Student: The target is a bacterial protein containing a polymerase nucleotidyl transferase domain, and the binder is a nanobody.

Target sequence: MIKAGCIPAWKTVNDGLDSQYQQAWKTAFRAAKVLRKRFKADEIRIGGSLLKRDRFHENSDIDLIVPGFTLSDKMDAERVLDCGHCSHAIDIVPLKSMLPLKAAYFLGRSVPIESR

Starting design: QVQLQESGGGLVQAGGSLRLSCAASGIAVDDVDAAWYRQTPGKQRERIAIIGLIGQIYYVDSVKGRFTISRDDAKNTMYLQMNSLIPEDTAVYYCNLIYKYRPSSESFWGRGTQVTVSS

The predicted pose of the binder on its target:
């Protein structure tokens, strides 16, 4: 489980992309807190490019895997979390409405995060 | 009752800096999208900076690199740091808080603070 304030460590080159990567992780933790508080999410996981710095780009989404969410929950939550012209979009992956094999794919490629 | 109070405006010479504050009561700044708008006479109010509910930030090109939006959850206050000011930045600056709920939203506005940049 990745805890708040414990962003995965590797050597940081002080460029704009490293700063964006750190901000994207902070955004992911804040989003998780909102999902728990307002949408009663239980488990929240990080996937995609945030798990591996060398795959993170300036247009990367923030992928939040939420096992207990339906497609309707995803749509409602993304509407609340959207701030219009913000740089990194939140992509909520709702596993409750998925076929088991597809849900297993996302579970195997994601890591739980603290969302308190 | 939601109330927003802007402060920190005034007269400044070109190249100077100002820091605007928006103190909020009746609503938490960490529970909203928060934005700064500005308006010159005869023109429509323009959103120049926004910090989203989850901390994502956007600026319009005309202020990018010169202005910085932030918030302090403990003081329930949003800020706009304005550096390298030019006469074109002269406007009334408004803070705006947006509480979003499905599928609607509620918008709250301050009264505005004048910023005047002299050449």

How does this design sit on the target?

Tutor: Numbering runs sequentially along each chain, without an antibody scheme. In CDR2, Ile54 nestles among the target's Thr27, Arg30, Ala31, Leu81 and Ile90, while Leu53, Gln56 and Tyr58 meet surrounding helix and loop residues. In CDR1, Asp31 forms a salt bridge with target Arg38. In CDR3, Lys100 hydrogen-bonds to the target's backbone and Arg102 pairs with its Asp76. Every structure and change in binding we discuss is computed, not measured.

Student: Is the I54L variant predicted to improve on the starting design?

Tutor: Yes, it is a predicted improvement and becomes the incumbent, our best design so far. Leu54 keeps isoleucine's neighbours, reaches target Cys83 and adds a backbone hydrogen bond to target Arg30. The pose shifts, and binder Asp30 pairs with target Lys37. Leucine branches farther from the backbone, which may fit this largely nonpolar pocket better.

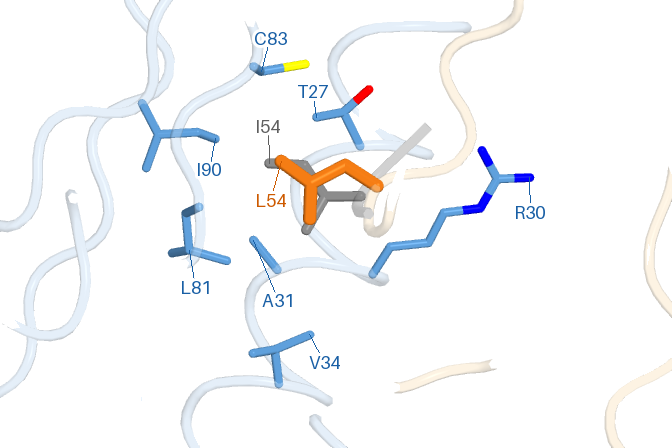
I54L is shown among target Thr27, Arg30, Ala31, Leu81, Cys83 and Ile90, with the old side chain gray, the new one orange and target residues blue. Only one of the repeated predictions is pictured each time, with dashes for its possible hydrogen bonds; some don't hold up in repeat predictions, and the text doesn't count them.

Student: Would A28V/Y58D be preferred over the incumbent?

Tutor: No, it is predicted to be far worse, and no reliable pose emerges. Ala28 only grazes target Lys37, whereas Tyr58 rests against target His85. Losing that aromatic contact could matter, but the two substitutions cannot be separated.

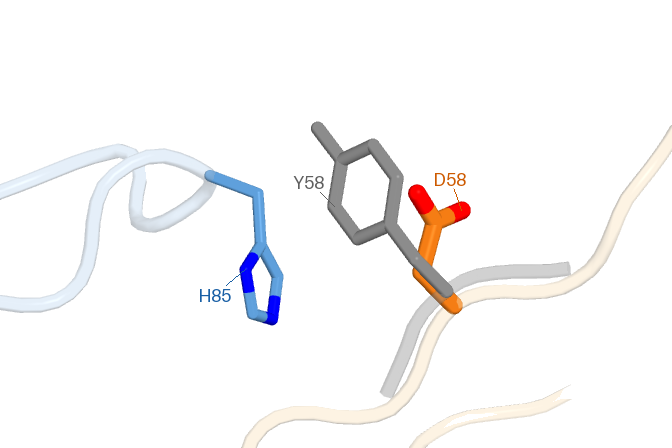
Y58D is shown beside target His85.

Student: What does L54S/R102H/S105W do to binding?

Tutor: Predicted binding weakens. Ser54 hardly reaches the pocket that leucine fills. His102 hydrogen-bonds to target Asp76 in place of arginine's salt bridge, and Trp105 finds no lasting partner. The pose also shifts. Both the emptier pocket and the missing charge are plausible causes.

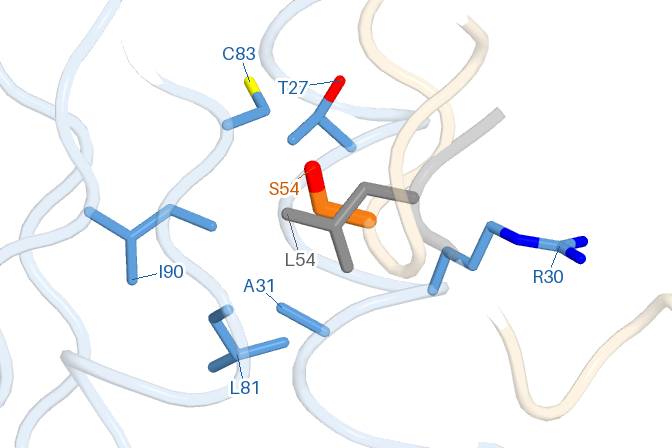
L54S is shown with target Thr27, Arg30, Ala31, Leu81, Cys83 and Ile90.

Student: What would you expect from R102Q/S104Y?

Tutor: Expect much weaker binding. Neutral Gln102 hydrogen-bonds to target Asp76 but gives up the salt bridge and the contact with target Met75. Tyr104 loses serine's backbone hydrogen bond to target Arg79. Either change could loosen CDR3 from this helix.

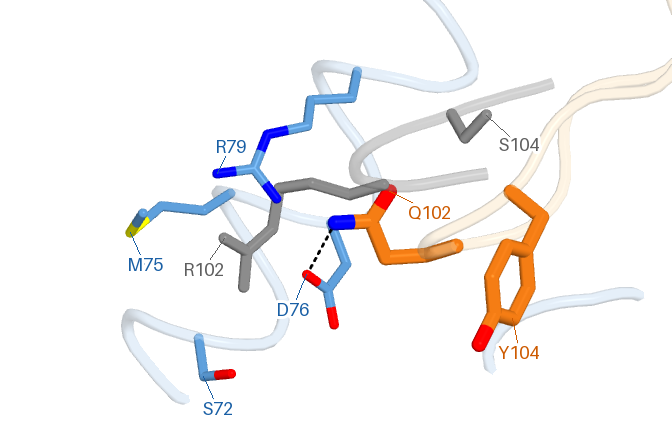
R102Q/S104Y is shown near target Met75, Asp76 and Arg79.

Student: Is R102L alone a predicted improvement?

Tutor: No, it is a predicted step backward. Leu102 lies against target Asp76, Arg79 and Val80 but cannot form a salt bridge, and binder Ser104 loses its hydrogen bond too. This single substitution suggests that nonpolar contact cannot replace arginine's charge and reach.

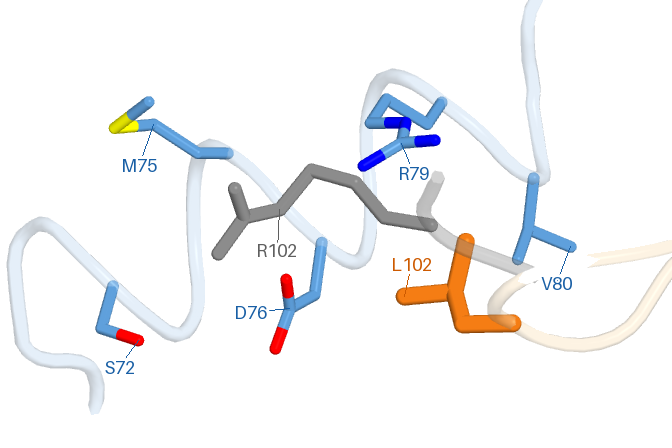
R102L is shown with target Met75, Asp76, Arg79 and Val80.

Student: Would Y101H engage the target better than the incumbent?

Tutor: No, the incumbent is predicted to bind better. Tyr101 only brushes target Arg38, Arg79 and Val80, and histidine also makes little contact. However, binder Arg102 loses its contacts with target Met75 and Arg79, so the tyrosine may help position its neighbour.

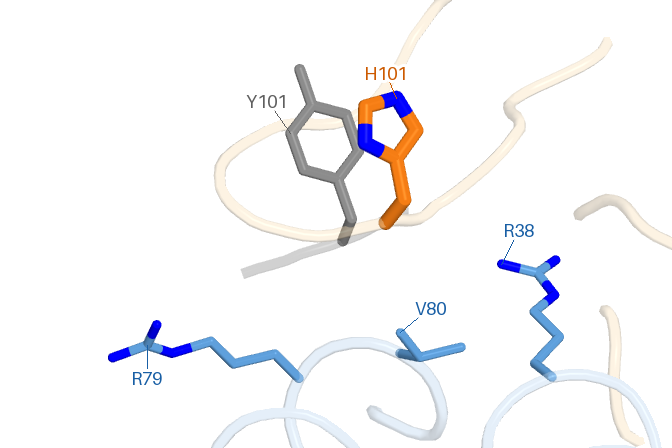
Y101H is shown near target Arg38, Arg79 and Val80.

Student: What consequence does L54F have?

Tutor: Binding becomes much weaker in the prediction. Phe54 touches the same residues as leucine, but its backbone hydrogen bond to target Arg30 is gone, and binder Leu53 leaves target Val80. Other binder residues pick up bonds to that arginine, so the contacts hardly explain so large a loss. The rigid ring may fit poorly.

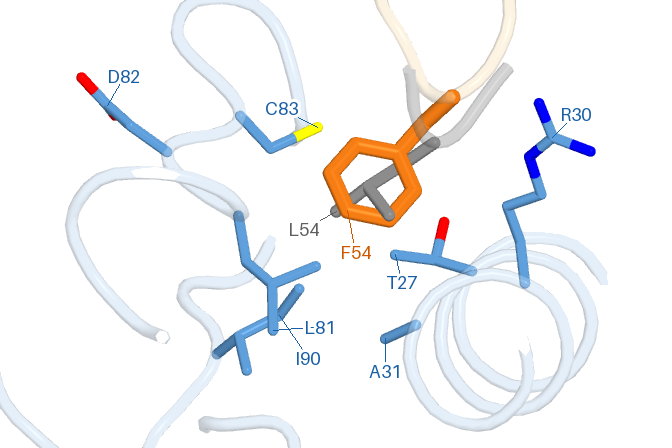
L54F is shown among target Thr27, Arg30, Ala31, Leu81, Cys83 and Ile90.

Student: What should I expect if L54H/Y99N/Y101F is applied?

Tutor: Expect far weaker binding, with no dependable pose to inspect. The design puts a polar ring in place of the pocket's leucine and replaces Tyr99, which leans on and hydrogen-bonds to target Arg38. Tyr101 also loses its hydroxyl. No one substitution can be singled out.

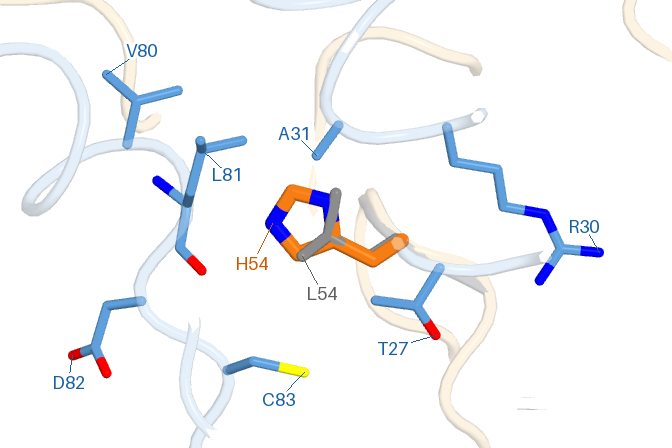
L54H is shown near target Thr27, Arg30, Ala31 and Leu81, with the variant laid onto the earlier design's pose.

Student: Does G55L/S107E improve on the incumbent?

Tutor: Yes, it is predicted to, and both substitutions carry forward. Gly55 scarcely meets target Arg30, while Leu55 lies against it, plausibly covering the nonpolar stretch of that long side chain. Position 107 has no persistent target contact before or after. The visible gain is at 55, though the pair is not separated.

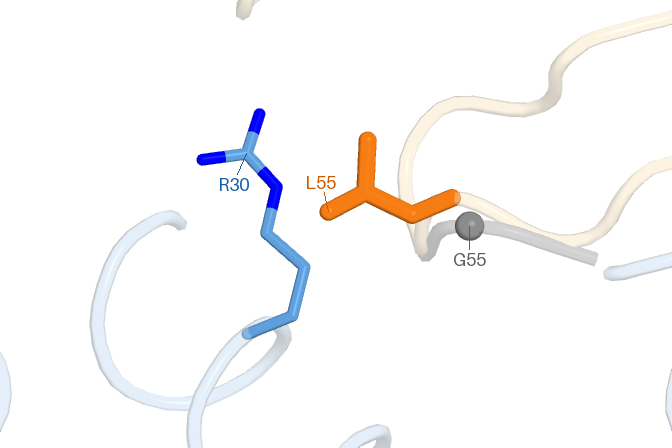
G55L is shown beside target Arg30.

Student: Would D30R/Q56N/Y101F be preferred?

Tutor: No, the incumbent is predicted to bind far better. The binder's new Arg30 puts a positive charge near target Lys37, where aspartate makes a salt bridge. The shorter Asn56 loses a hydrogen bond to target Thr27, and Phe101 stays peripheral. Binder Tyr99 and Arg102 shed contacts as well, so the cause is unclear.

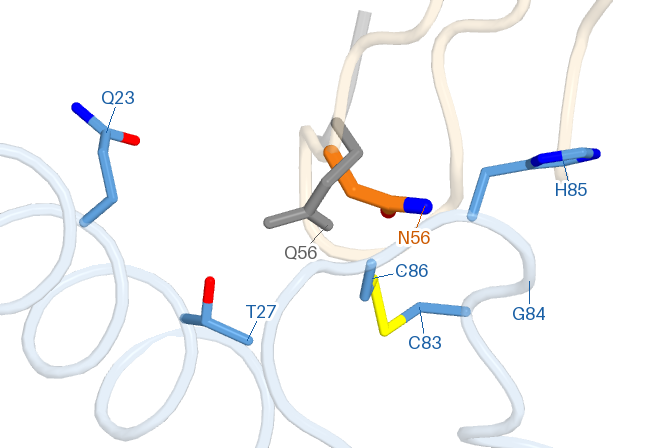
Q56N is shown with target Thr27, Cys83 and Cys86.

Student: How does L54I/L55G/Q56N affect binding?

Tutor: Predicted binding is essentially unchanged, so the incumbent stays. Ile54 meets the same pocket residues, Gly55 gives up most contact with target Arg30, and Asn56 trades its hydrogen bond to target Thr27 for one to the backbone of target Ser87. New contacts elsewhere, including binder Lys100 to the target's Arg79 backbone, may offset undoing the earlier substitutions.

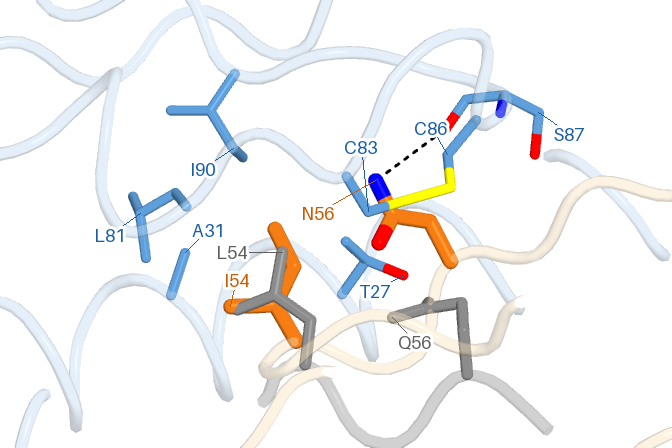
L54I and Q56N are shown with target Thr27, Ala31, Leu81, Cys86, Ser87 and Ile90.

Student: What would you expect of D31E/Y58N?

Tutor: Expect roughly unchanged binding, and the incumbent stays. Glu31 keeps the negative charge and, like aspartate in this design, only skims target Lys37 and Arg38. Asn58 still touches target His85, which suggests that an aromatic ring is not essential there.

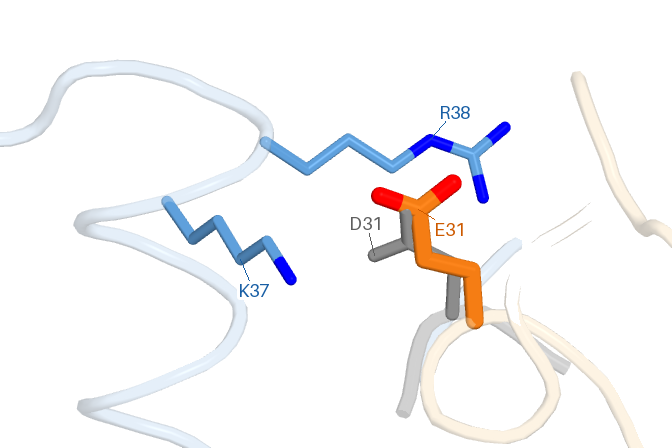
D31E is shown near target Lys37 and Arg38.

Student: Is L54E/P103R/S105P predicted to be an improvement?

Tutor: No, it is a large predicted step backward, in a different pose. Glu54 abandons the pocket to pair with target Lys102. Arg103 and Pro105 replace residues that merely graze target Arg79, and meet the loop around target Asp82 to Ser87 instead. Burying a charge in the pocket would be costly, which may explain the move.

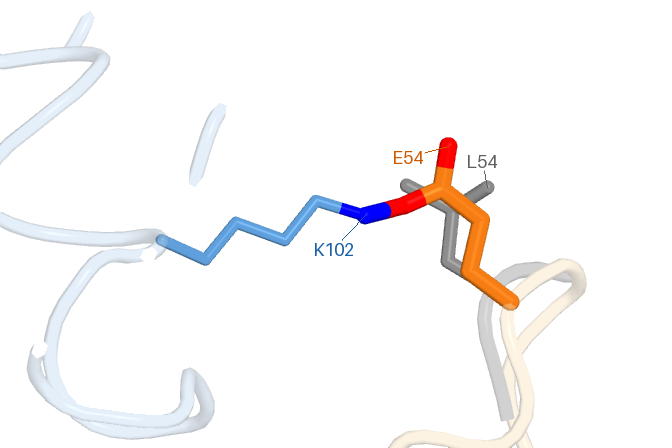
L54E is shown with target Lys102, with the old binder laid onto the new pose.

Student: Would D30K/G52N/P103S be preferred for engaging the target?

Tutor: Yes, it is predicted to bind better and becomes the incumbent. Asn52 touches target Cys83, where glycine offers no stable contact, and Ser103 stays marginal, like proline. Binder Gln56 and Lys100 gain hydrogen bonds to the target's backbone at His88 and Arg79. These gains may outweigh Lys30 trading a salt bridge for a like charge near target Lys37, but no substitution earns individual credit.

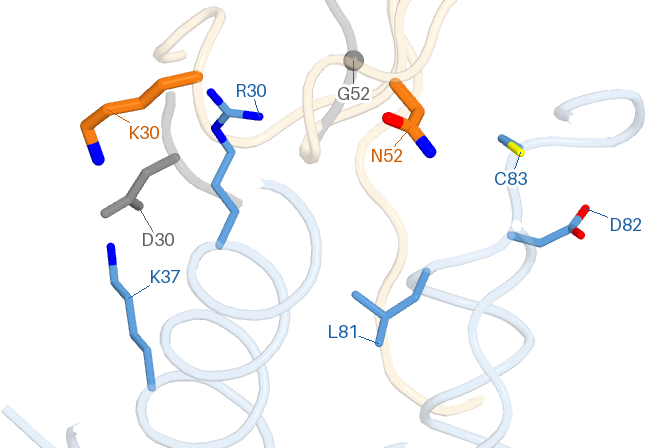
D30K and G52N are shown with target Arg30, Lys37 and Cys83.

Student: What consequence does K100D have?

Tutor: Predicted binding becomes much weaker, despite a new salt bridge to target Arg79. Lysine lies along that arginine and hydrogen-bonds to its backbone. Aspartate does neither, although it keeps contact with target Arg38 and Val80. A long, positive side chain probably suits backbone carbonyls and the nearby target Asp82 better than a short acid.

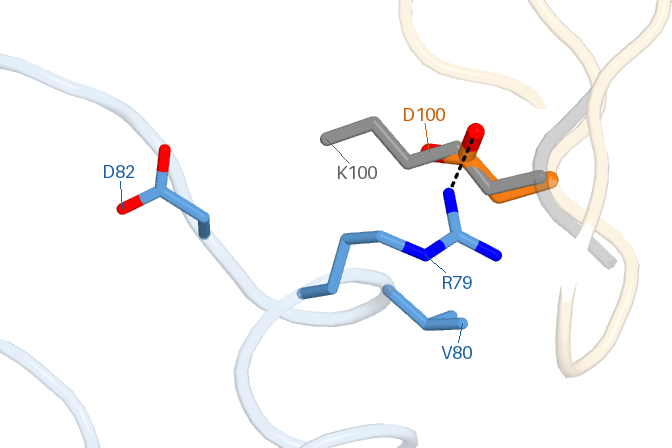
K100D is shown with target Arg79, Val80 and Asp82.

Student: What would you expect from N52G/L54I/Y58H?

Tutor: Expect weaker binding. Gly52 nearly loses target Cys83, and Ile54 stays in the pocket without leucine's backbone hydrogen bond to target Arg30. His58 keeps the contact with target His85. The visible losses are at 52 and 54, but their shares are unknown.

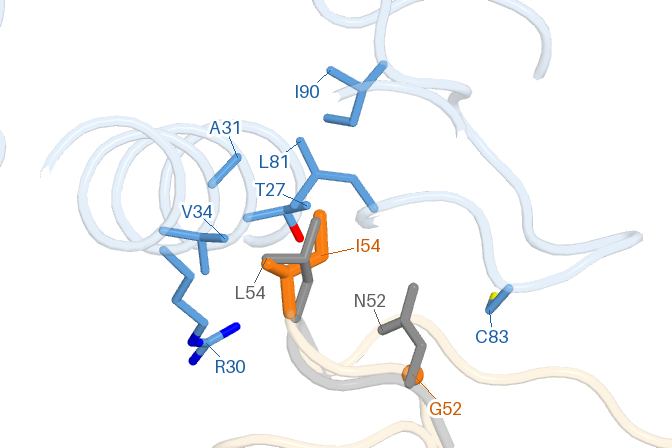
L54I and N52G are shown with target Thr27, Arg30, Ala31, Leu81, Cys83 and Ile90.

Student: Does N52G/Y101L/R102P improve on the incumbent?

Tutor: No, it is predicted to be worse. Pro102 still touches target Phe39 and Asp76, but loses the salt bridges to target Asp73 and Asp76 and the backbone hydrogen bond to target Arg79. Leu101 keeps tyrosine's backbone bond, while Gly52 withdraws from target Cys83. The result fits the earlier losses at 102, without isolating that position.

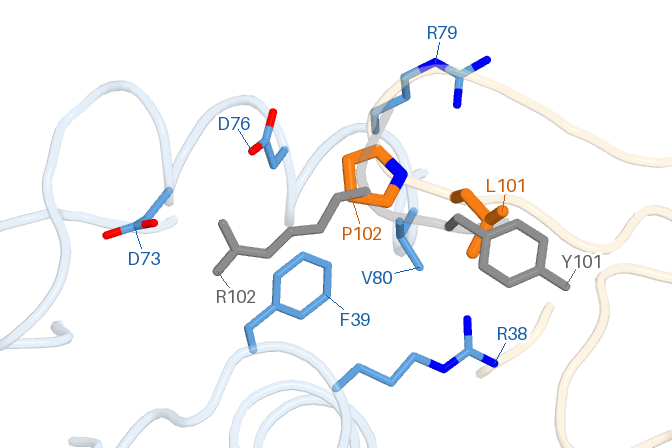
R102P and Y101L are shown with target Phe39, Asp73, Asp76, Arg79 and Val80.

Student: Would D31Y/S104G be preferred?

Tutor: No, the incumbent is predicted to bind better. Tyr31 keeps the backbone hydrogen bond to target Arg38 but loses the salt bridge that aspartate makes in this incumbent. Gly104 preserves serine's backbone bond to target Arg79. The missing charge is the clearest explanation, though glycine might also loosen the loop.

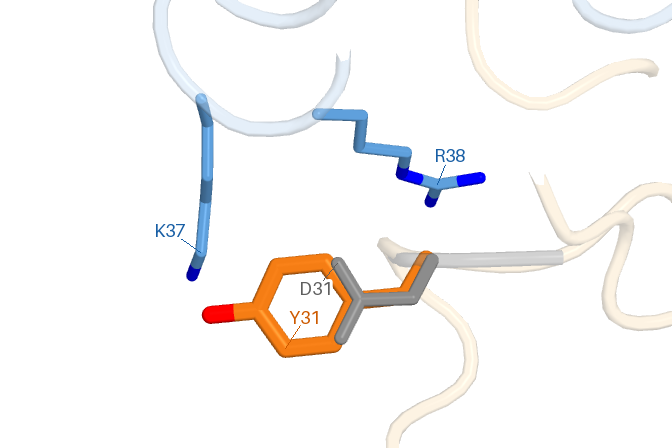
D31Y is shown beside target Lys37 and Arg38.

Student: What does N52V/Y58H do to binding?

Tutor: It weakens predicted binding. Val52 still touches target Cys83, and His58 even adds contact with target Cys86 and a hydrogen bond to the backbone of target His85. However, binder Leu54 loses its bond to target Arg30, and Gln56 leaves target Thr27. Local gains may come at the expense of how the rest of CDR2 sits.

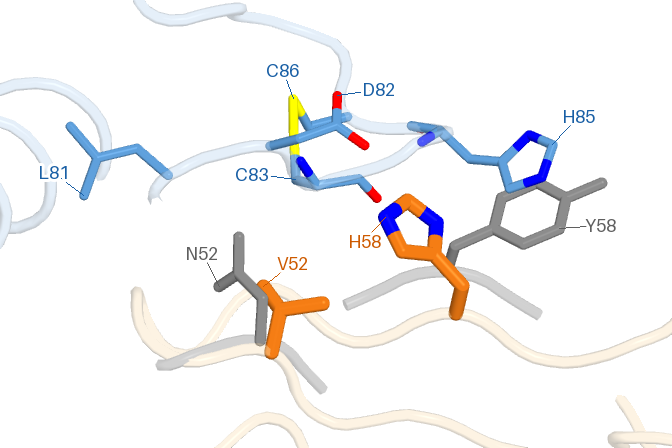
Y58H and N52V are shown with target Cys83, His85 and Cys86.

Student: Which design is best overall?

Tutor: The one carrying D30K/G52N/I54L/G55L/P103S/S107E. It is predicted to bind far better than the starting design, and its interface is modelled with confidence.

Final design: QVQLQESGGGLVQAGGSLRLSCAASGIAVKDVDAAWYRQTPGKQRERIAIINLLLQIYYVDSVKGRFTISRDDAKNTMYLQMNSLIPEDTAVYYCNLIYKYRSSSEEFWGRGTQVTVSS

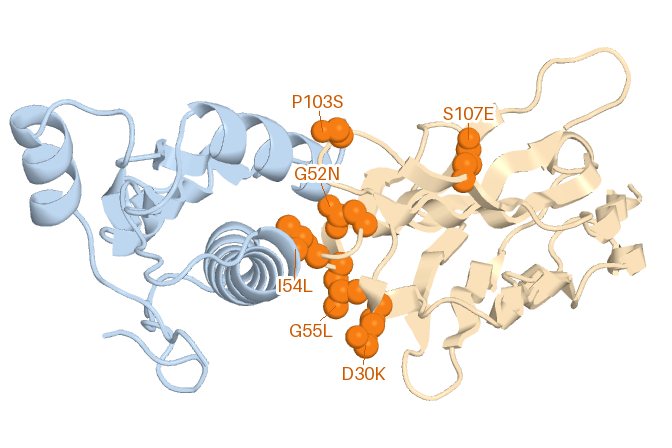
The whole final complex is shown with the target pale blue, the binder pale orange and the side chains that differ from the start as orange spheres.

Student: So what does this target want from a binder?

Tutor: The predictions favor a medium-sized aliphatic side chain at binder position 54, in the pocket formed by target Thr27, Arg30, Ala31, Leu81 and Ile90. Leucine does best in a direct comparison, and isoleucine is workable. Phenylalanine fares badly, as do the combinations placing a polar or charged residue there. Around it, the favored design has Asn52 against target Cys83, Leu55 over target Arg30 and Gln56 reaching the loop near target His88, though none is tested alone.

In CDR3, the predictions favor long, positive side chains: Lys100 along target Arg79 and Val80, and Arg102 facing target Asp73 and Asp76. Tyrosine is preferred to histidine between them. In CDR1, an acid at 31 appears to suit target Arg38.

They argue against an acid at 100, against replacing Arg102, and against judging by one salt bridge: the design that gains one through Asp100 is predicted to be far worse, while the favored design gives one up at binder position 30.